Biochemist: The target is an SdiA-regulated family protein.

Target sequence: MQEISGLVYYNGKFIAQNDEEGRLYEISLHTDKPYPSWKFAKSGDYEEVVHTDMDWYVLKSNGTLYRVFDMFTDSTSSQQFKLKLKGGKEFEAAFFDKRKQSIVIICKDCAYDDDKGVTSAFSFDLNTLEFNEKPVFQVSLDEISKIGKESTKRFRPSAAAVHPTENRIYVLSSINRMLVIIDFDGKVKEVHHLDHKIFRQPEGITFAPNGDMYISNEANDQSMANILKFTYHPAR

Starting minibinder: MKRLKVEAIAILPNEDEDEDGDRSASASAEIEYDDENLDEAIEEVAEEIKEQLEEQFGVDLDEKEDLLENMVKAHLQLDDER

Computed backbone of the complex, before any changes:
């Protein structure tokens, strides 16, 4: 797990995947044994894991969602659901919208957004098991630029997670070196710049139920993989 | 005085299993600091984290000192709006 691309806090541990294997791993706070793991699909380009009220889902970079069956068992398997969108598309970030019972996937690099000044997000309805081909929201590059006080000509999300009590979505971008906080209509609320010397490859974000934030960083030639915990301070 | 608290889970590859044999350990440290001793505080917290991880992993992390200091600095950047 030196290249964690998706991360979910679950029952005091983490469920994670890397960007190559069709396998979900359980990461404990300490272990001297191999991580438990469950194979849900053949090898592929997997970018995010999402836990809904019912099931686990994994995002593939082309916008395909894998619904995972029989998680935590020897019989783990999956079913695919594909977004039909014209042109090139690339997705690395997703989150569960509990109120709408949908999974939202956010474009990293979609031809759909060319020259529109936005980053589009698309929804997958958990009741019908269908994507909507129209965006559920669009994040304005002008809003990111204004609130971040720095010109942003392209926004490329790497991961997203819903804060358990703020009713807001934290969107992490390794490429843009930003943490962008939006509401469920895609309106930008906060922009936090991440120092590239400090956060070299932040690729996963998740929250504990108490609001504690976890950000995973991939290993590279100068660092080991880690998960950093940021304690939540409500009522600042 | 301000407080610096660092909490991290480190993940090291297992030499025998490249695919799913990684090891994990957690460490936590905190210290009070001010503007005059911030650099010393970063080094002290990083050393504490290093010692905890070395004990749990049973390995030497001397070549990872920059990584450990970056864990501390990340907390300063995101956790520190006091």
């Amino acid at each position: 797990m030196q290249e964690i691309s998706g991360l979910v806090y679950y029952n005091g541990k983490f469920i994670a995947q890397n960007d190559e294997e069709g396998r979900l791993y359980e990461i404990s706070l300490h272990t001297d044994k191999p991580y438990p793991s469950w194979k849900f699909a053949k090898s592929g380009d997997y970018e995010e894991v999402v836990h809904t009220d019912m099931d686990w889902y994994v995002l593939k970079s082309n916008g395909t969602l894998y619904r995972v069956f029989d998680m935590f068992t020897d019989s783990t398997s999956s079913q695919q659901f594909k977004l039909k969108l014209k042109g090139g598309k690339e997705f690395e970030a997703a989150f569960f919208d509990k109120r709408k019972q949908s999974i939202v996937i956010i474009c990293k690099d979609c031809a759909y957004d060319d020259d529109k000044g936005v980053t589009s997000a698309f929804s997958f309805d958990l009741n019908t098991l269908e994507f909507n081909e129209k965006p559920v929201f669009q994040v304005s590059l002008d809003e990111i630029s204004k609130i971040g006080k720095e010109s942003t000509k392209r926004f490329r999300p790497s991961a997203a997670a819903v804060h358990p009590t703020e009713n807001r979505i934290y969107v992490l971008s390794s490429i843009n070196r930003m943490l962008v906080i939006i509401d469920f209509d895609g309106k930008v609320k906060e922009v936090h710049h991440l120092d590239h010397k400090i956060f070299r490859q932040p690729e996963g974000i998740t929250f504990a139920p108490n609001g504690d934030m976890y950000i995973s960083n991939e290993a590279n030639d100068q660092s080991m993989a880690n998960i950093l915990k940021f304690t939540y301070h409500p009522a600042r | 005085m301000k407080r610096l608290k660092v909490e991290a889970i480190a993940i090291l590859p297992n030499e025998d299993e490249d695919e799913d044999g990684d090891r994990s350990a957690s460490a936590s440290a905190e210290i009070e600091y001010d503007d005059e001793n911030l650099d010393e505080a970063i080094e002290e917290v990083a050393e504490e984290i290093k010692e905890q991880l070395e004990e749990q992993f049973g390995v030497d992390l001397d070549e990872k000192e920059d990584l450990l200091e970056n864990m501390v600095k990340a907390h300063l950047q995101l956790d520190d709006e006091r």

All structures and binding outcomes here are computed predictions, not measurements.

What do I to K at position 11 and D to L at position 20 do to the binder?

Structural biologist: The variant scores below the starting design, which remains the parent sequence. Lysine keeps the backbone pairing with target A225 but loses isoleucine's contact with target I227, possibly costing hydrophobic burial. Position 20 only grazes target P34 either way.

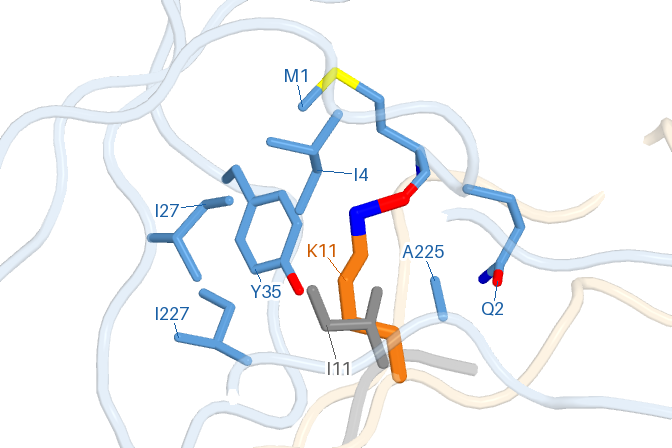
I to K at position 11, with the old side chain gray, the new one orange, and target residues including A225 and I227 blue. These views use one predicted model apiece and draw its polar contacts as dashes; the text goes by what most predictions agree on, which may be fewer bonds.

Biochemist: And D to S at position 22?

Structural biologist: Predicted binding is about the same. Serine gives up hydrogen bonds to target M1 and Q2 and most contact with target Y35, so these seem dispensable.

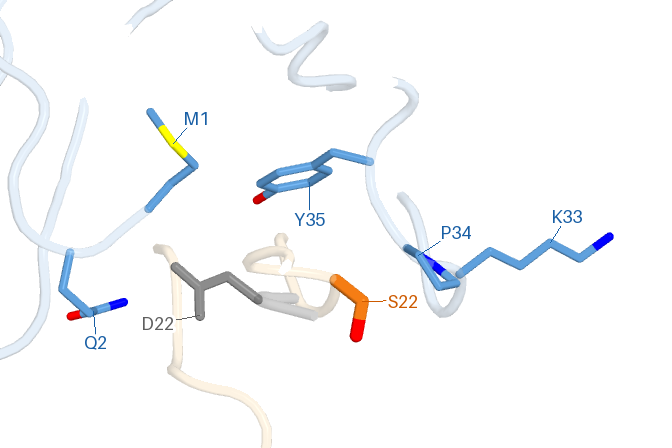
D to S at position 22, beside target M1, Q2 and Y35.

Biochemist: What about R to P at position 23 with A to V at position 25?

Structural biologist: That pair underperforms in silico. Both original residues merely skim the target, and valine adds contact with target H30. Proline may disturb the binder's strand, though the effects aren't separated.

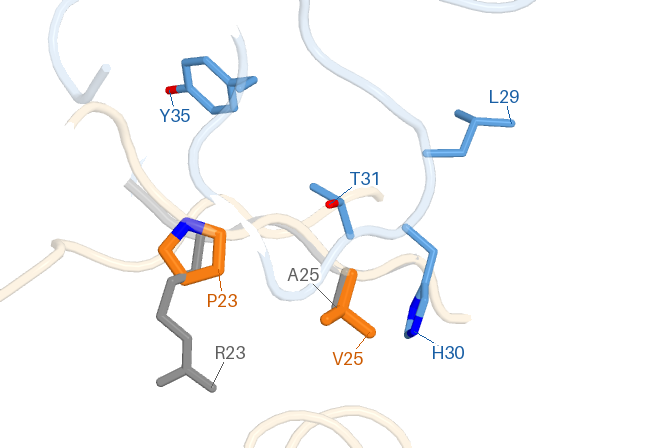
R to P at position 23 and A to V at position 25, near target H30 and T31.

Biochemist: E to P at position 7, plus L to F at position 12?

Structural biologist: It is a poorer predicted binder. Proline, lacking both charge and an amide hydrogen, loses the salt bridge and backbone pairing with target K229. That may outweigh phenylalanine's new contacts with target I27, Y35 and I227, although binder S26 also loses its backbone pairing.

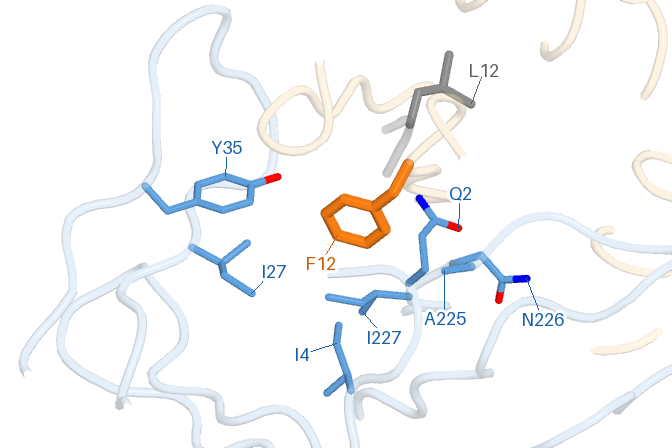
L to F at position 12, among target I27, Y35 and I227.

Biochemist: How about P to L at position 13 and Q to W at position 77?

Structural biologist: They score level with the parent sequence. Leucine trades contact with target Q2 for backbone pairing with target S223. Tryptophan exchanges hydrogen bonds to target H193 and D195 for contact with target F199. Gains and losses may cancel.

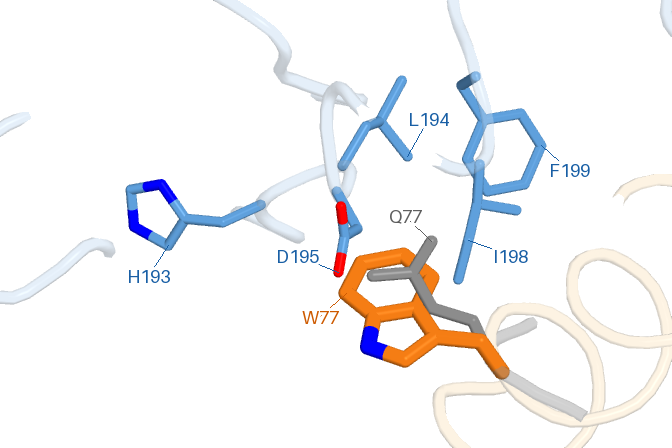
Q to W at position 77, near target H193, D195 and F199.

Biochemist: E to K at position 7, together with E to Q at position 17?

Structural biologist: This variant is predicted to bind worse. Backbone pairing with target K229 survives, but the salt bridge becomes a meeting of positive charges. Position 17 makes no lasting contact either way, so the charge reversal is the likelier cause.

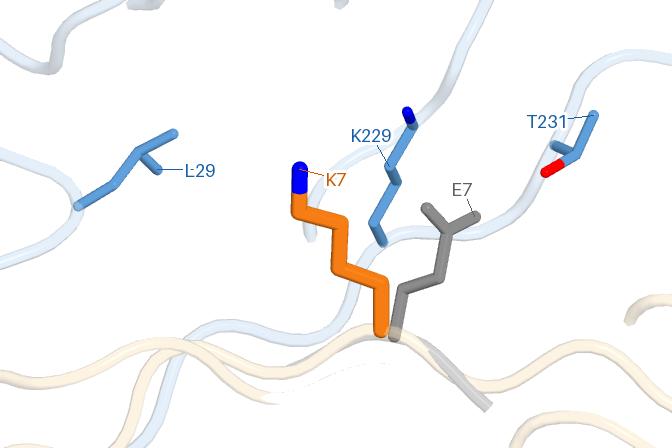
E to K at position 7, beside target K229 and T231.

Biochemist: What does E to F at position 81 do?

Structural biologist: It outperforms the parent sequence in silico and is carried forward. Glutamate has no steady partner, whereas phenylalanine reaches from the end of the second helix to target L179 and H192, probably burying more nonpolar surface.

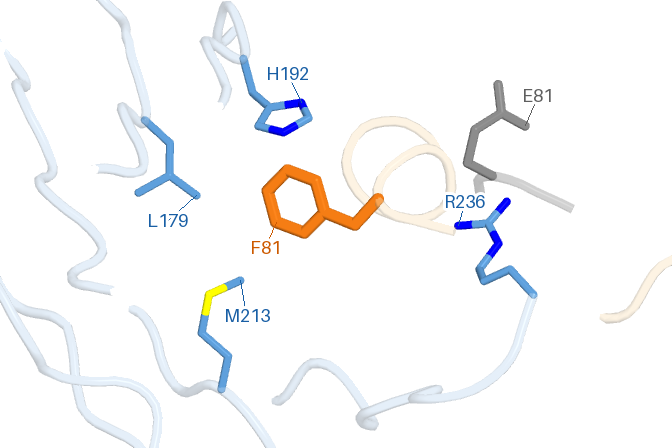
E to F at position 81, near target L179 and H192, with the old binder overlaid on the new pose.

Biochemist: And A to V at position 74?

Structural biologist: The prediction is essentially unchanged. Alanine touches target F199, and valine adds target I198, L228 and F230. Binder N70 loses its hydrogen bond to target K197, perhaps offsetting that.

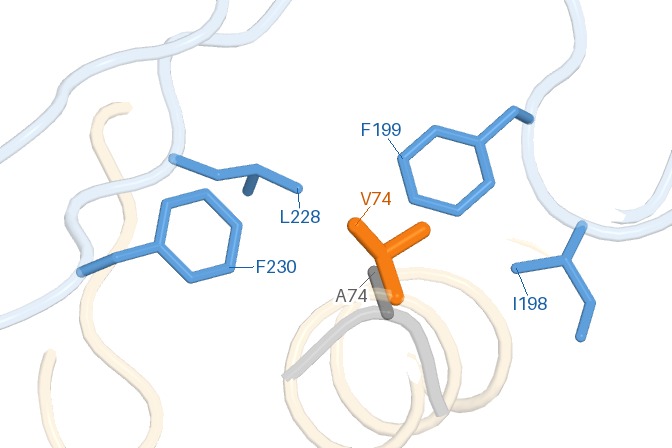
A to V at position 74, among target I198, F199, L228 and F230.

Biochemist: H to R at position 75?

Structural biologist: It scores far below the parent sequence. Histidine rests against target L228 and F230 and hydrogen-bonds to the backbone of target K229. Arginine keeps only the F230 contact, suggesting this site suits a compact polar ring.

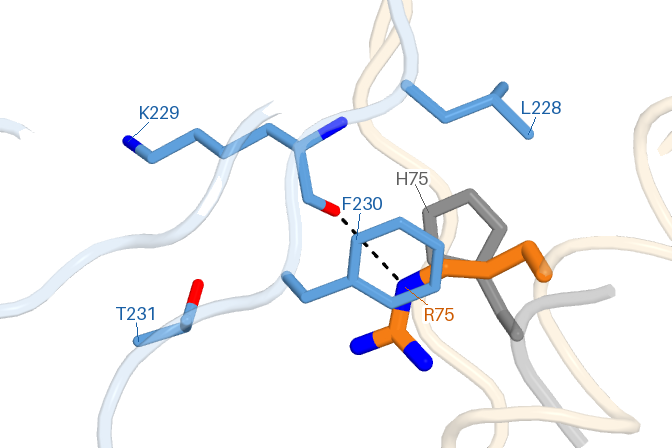
H to R at position 75, beside target L228, K229 and F230.

Biochemist: What about I to V at position 9 with Q to F at position 56?

Structural biologist: The variant scores about the same. Valine keeps the backbone pairing but loses side-chain contact with target F14, L29 and I227. In the first helix, phenylalanine replaces a hydrogen bond to target H30 with packing against H30 and neighboring T31. The substitutions may compensate, or each may matter little.

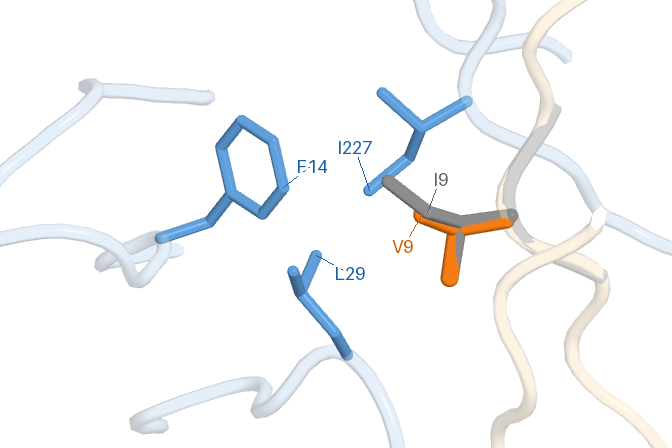
I to V at position 9, near target F14, L29 and I227.

Biochemist: L to H at position 78 and F to R at position 81?

Structural biologist: That makes a far poorer predicted binder. Histidine retains target F230 but loses target L194 and F199, while arginine leaves target L179 and scarcely reaches target H192. Polar groups seem ill suited to this largely hydrophobic surface.

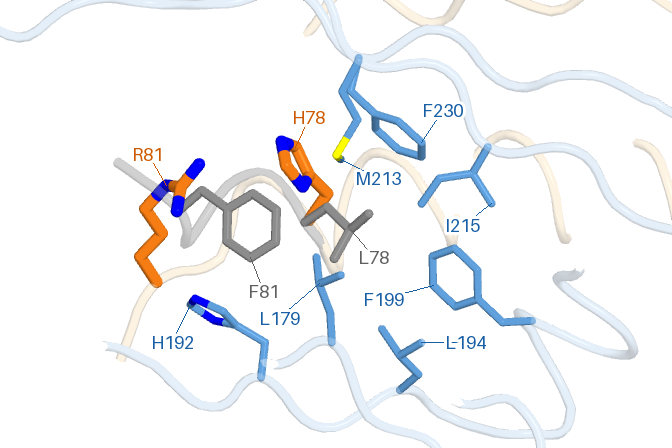
L to H at position 78 and F to R at position 81, near target L179, F199 and F230.

Biochemist: And F to S at position 81 alone?

Structural biologist: It underperforms in silico. Small, polar serine loses the ring's contact with target L179 and only brushes target H192, supporting the value of nonpolar bulk here.

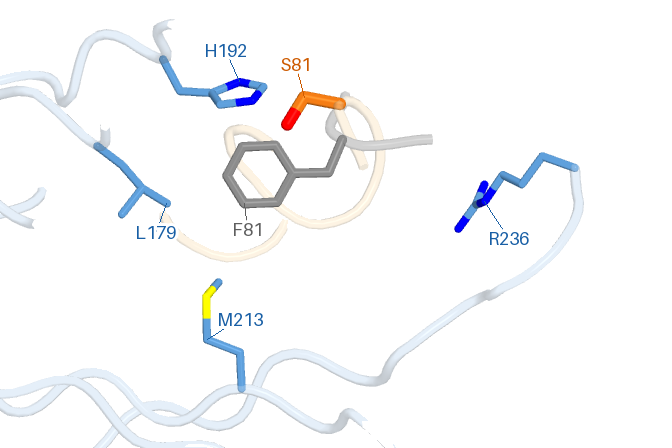
F to S at position 81, beside target L179 and H192.

Biochemist: How do D to W at position 22 and K to Y at position 64 fare?

Structural biologist: The variant is predicted to bind better and becomes the parent sequence. Tryptophan lies against target M1, Q2 and Y35 without aspartate's hydrogen bonds. In a binder loop, tyrosine covers target Q222, S223 and M224, which lysine hardly reaches. Binder D79 also gains a salt bridge with target R236. Either ring could be helping.

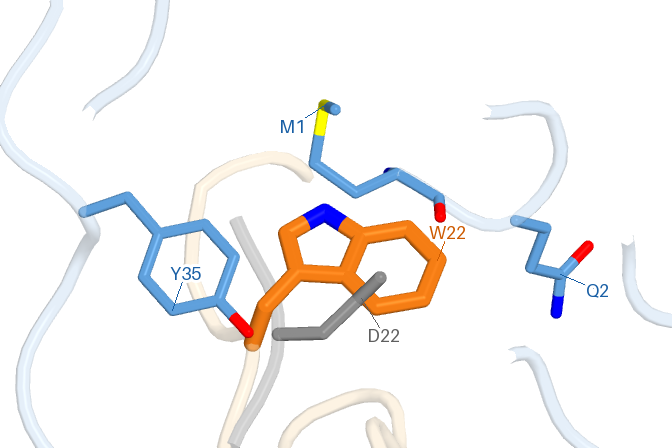
D to W at position 22, among target M1, Q2 and Y35.

Biochemist: G to D at position 21, with L to D at position 67?

Structural biologist: This scores above the parent sequence, and both substitutions are kept. Where glycine has no stable contact, binder D21 forms a salt bridge with target K33. Binder D67 swaps leucine's packing against target M224 for a hydrogen bond to its backbone. Either polar interaction might contribute.

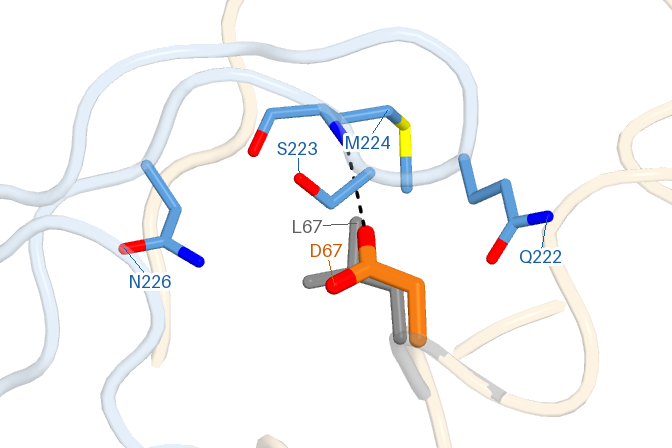
L to D at position 67, beside target S223 and M224.

Biochemist: R to L at position 23 and A to I at position 25?

Structural biologist: Together they are predicted to bind far worse. Both new side chains meet target T31, but arginine's contact with target D32 disappears, as does binder D21's packing against target K33. Greasier residues may suit this polar loop poorly, though the contacts don't fully explain so large a drop.

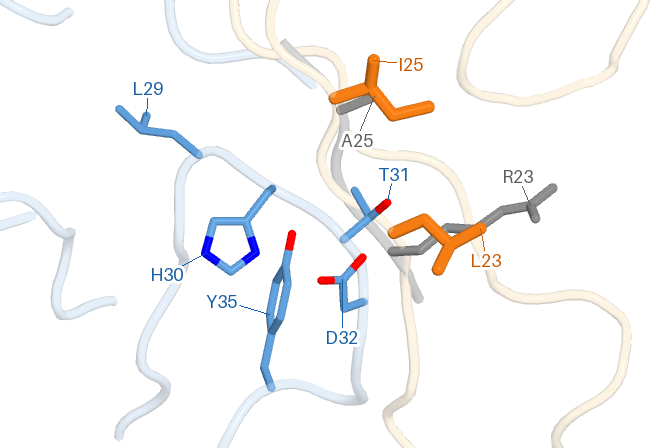
R to L at position 23 and A to I at position 25, near target T31 and D32.

Biochemist: What about A to L at position 8?

Structural biologist: It makes no appreciable difference in silico. Leucine reaches target L228, which alanine only grazes, but the added contact apparently offers little.

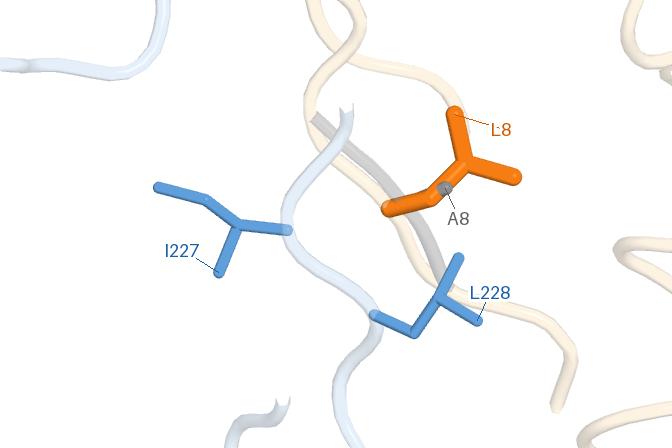
A to L at position 8, beside target I227 and L228.

Biochemist: N to I at position 70?

Structural biologist: It scores far below the parent sequence. Asparagine hydrogen-bonds to the backbone of target K197 and touches target I198. The variant cannot be placed reliably, so its contacts are unknown. Isoleucine's side chain cannot make that bond, but the position 74 variant loses it without penalty, leaving the cause uncertain.

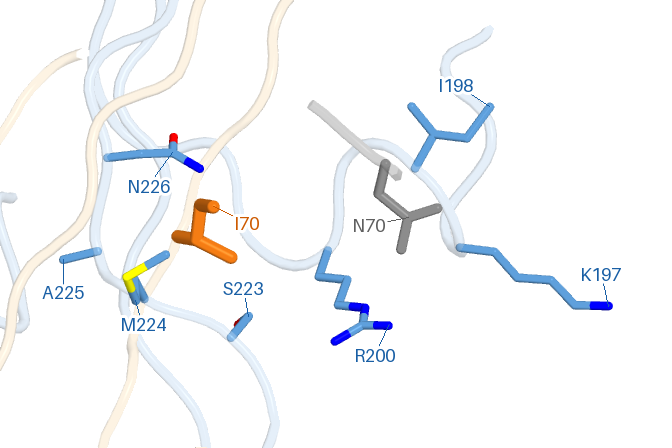
N to I at position 70, overlaid on the earlier design's pose near target K197 and I198.

Biochemist: And D to T at position 21?

Structural biologist: It is a comparable predicted binder. Threonine trades the salt bridge with target K33 for contact with target P34, so that bridge appears replaceable.

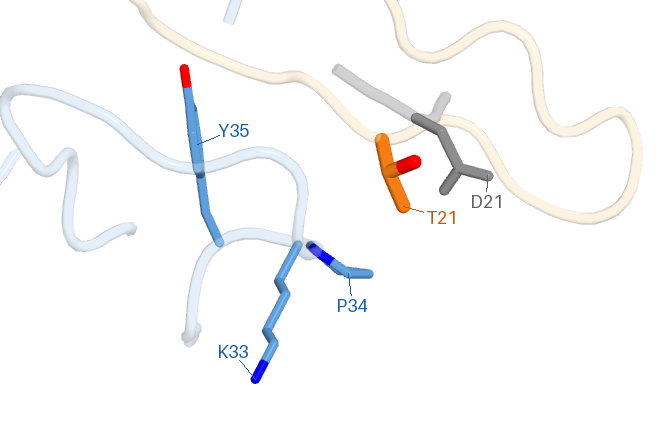
D to T at position 21, near target K33 and P34.

Biochemist: Which design comes out best?

Structural biologist: This one: MKRLKVEAIAILPNEDEDEDDWRSASASAEIEYDDENLDEAIEEVAEEIKEQLEEQFGVDLDEYEDDLENMVKAHLQLDDFR

It carries G to D at position 21, D to W at position 22, K to Y at position 64, L to D at position 67 and E to F at position 81. It is predicted to bind far better than the start, with a confidently modelled interface.

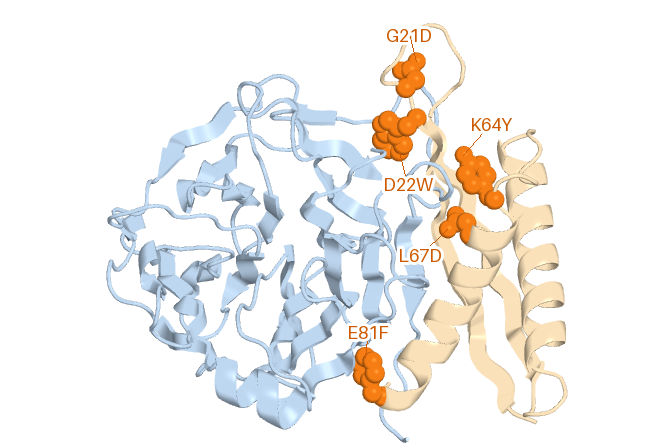
The final complex, with the target pale blue, the binder pale orange, and side chains differing from the start as orange spheres.

Biochemist: So what does this target want from a binder?

Structural biologist: The predictions favor strands that pair with the target's backbone through binder positions 7, 9, 11, 24 and 26, with glutamate at 7 facing target K229. Along the binder's second helix, they favor asparagine at 70, histidine at 75 against target L228 and F230, leucine at 78 against target F199, and phenylalanine at 81 against target L179 and H192. Aromatics at binder positions 22 and 64 are favored as a pair, as are aspartates at 21 and 67, though threonine also serves at 21.

They disfavor isoleucine at 70, arginine at 75 and serine at 81. Judging from paired substitutions only, they also argue against prolines at 7 or 23, lysine at 7 or 11, histidine at 78 with arginine at 81, and bulky hydrophobic residues at 23 and 25.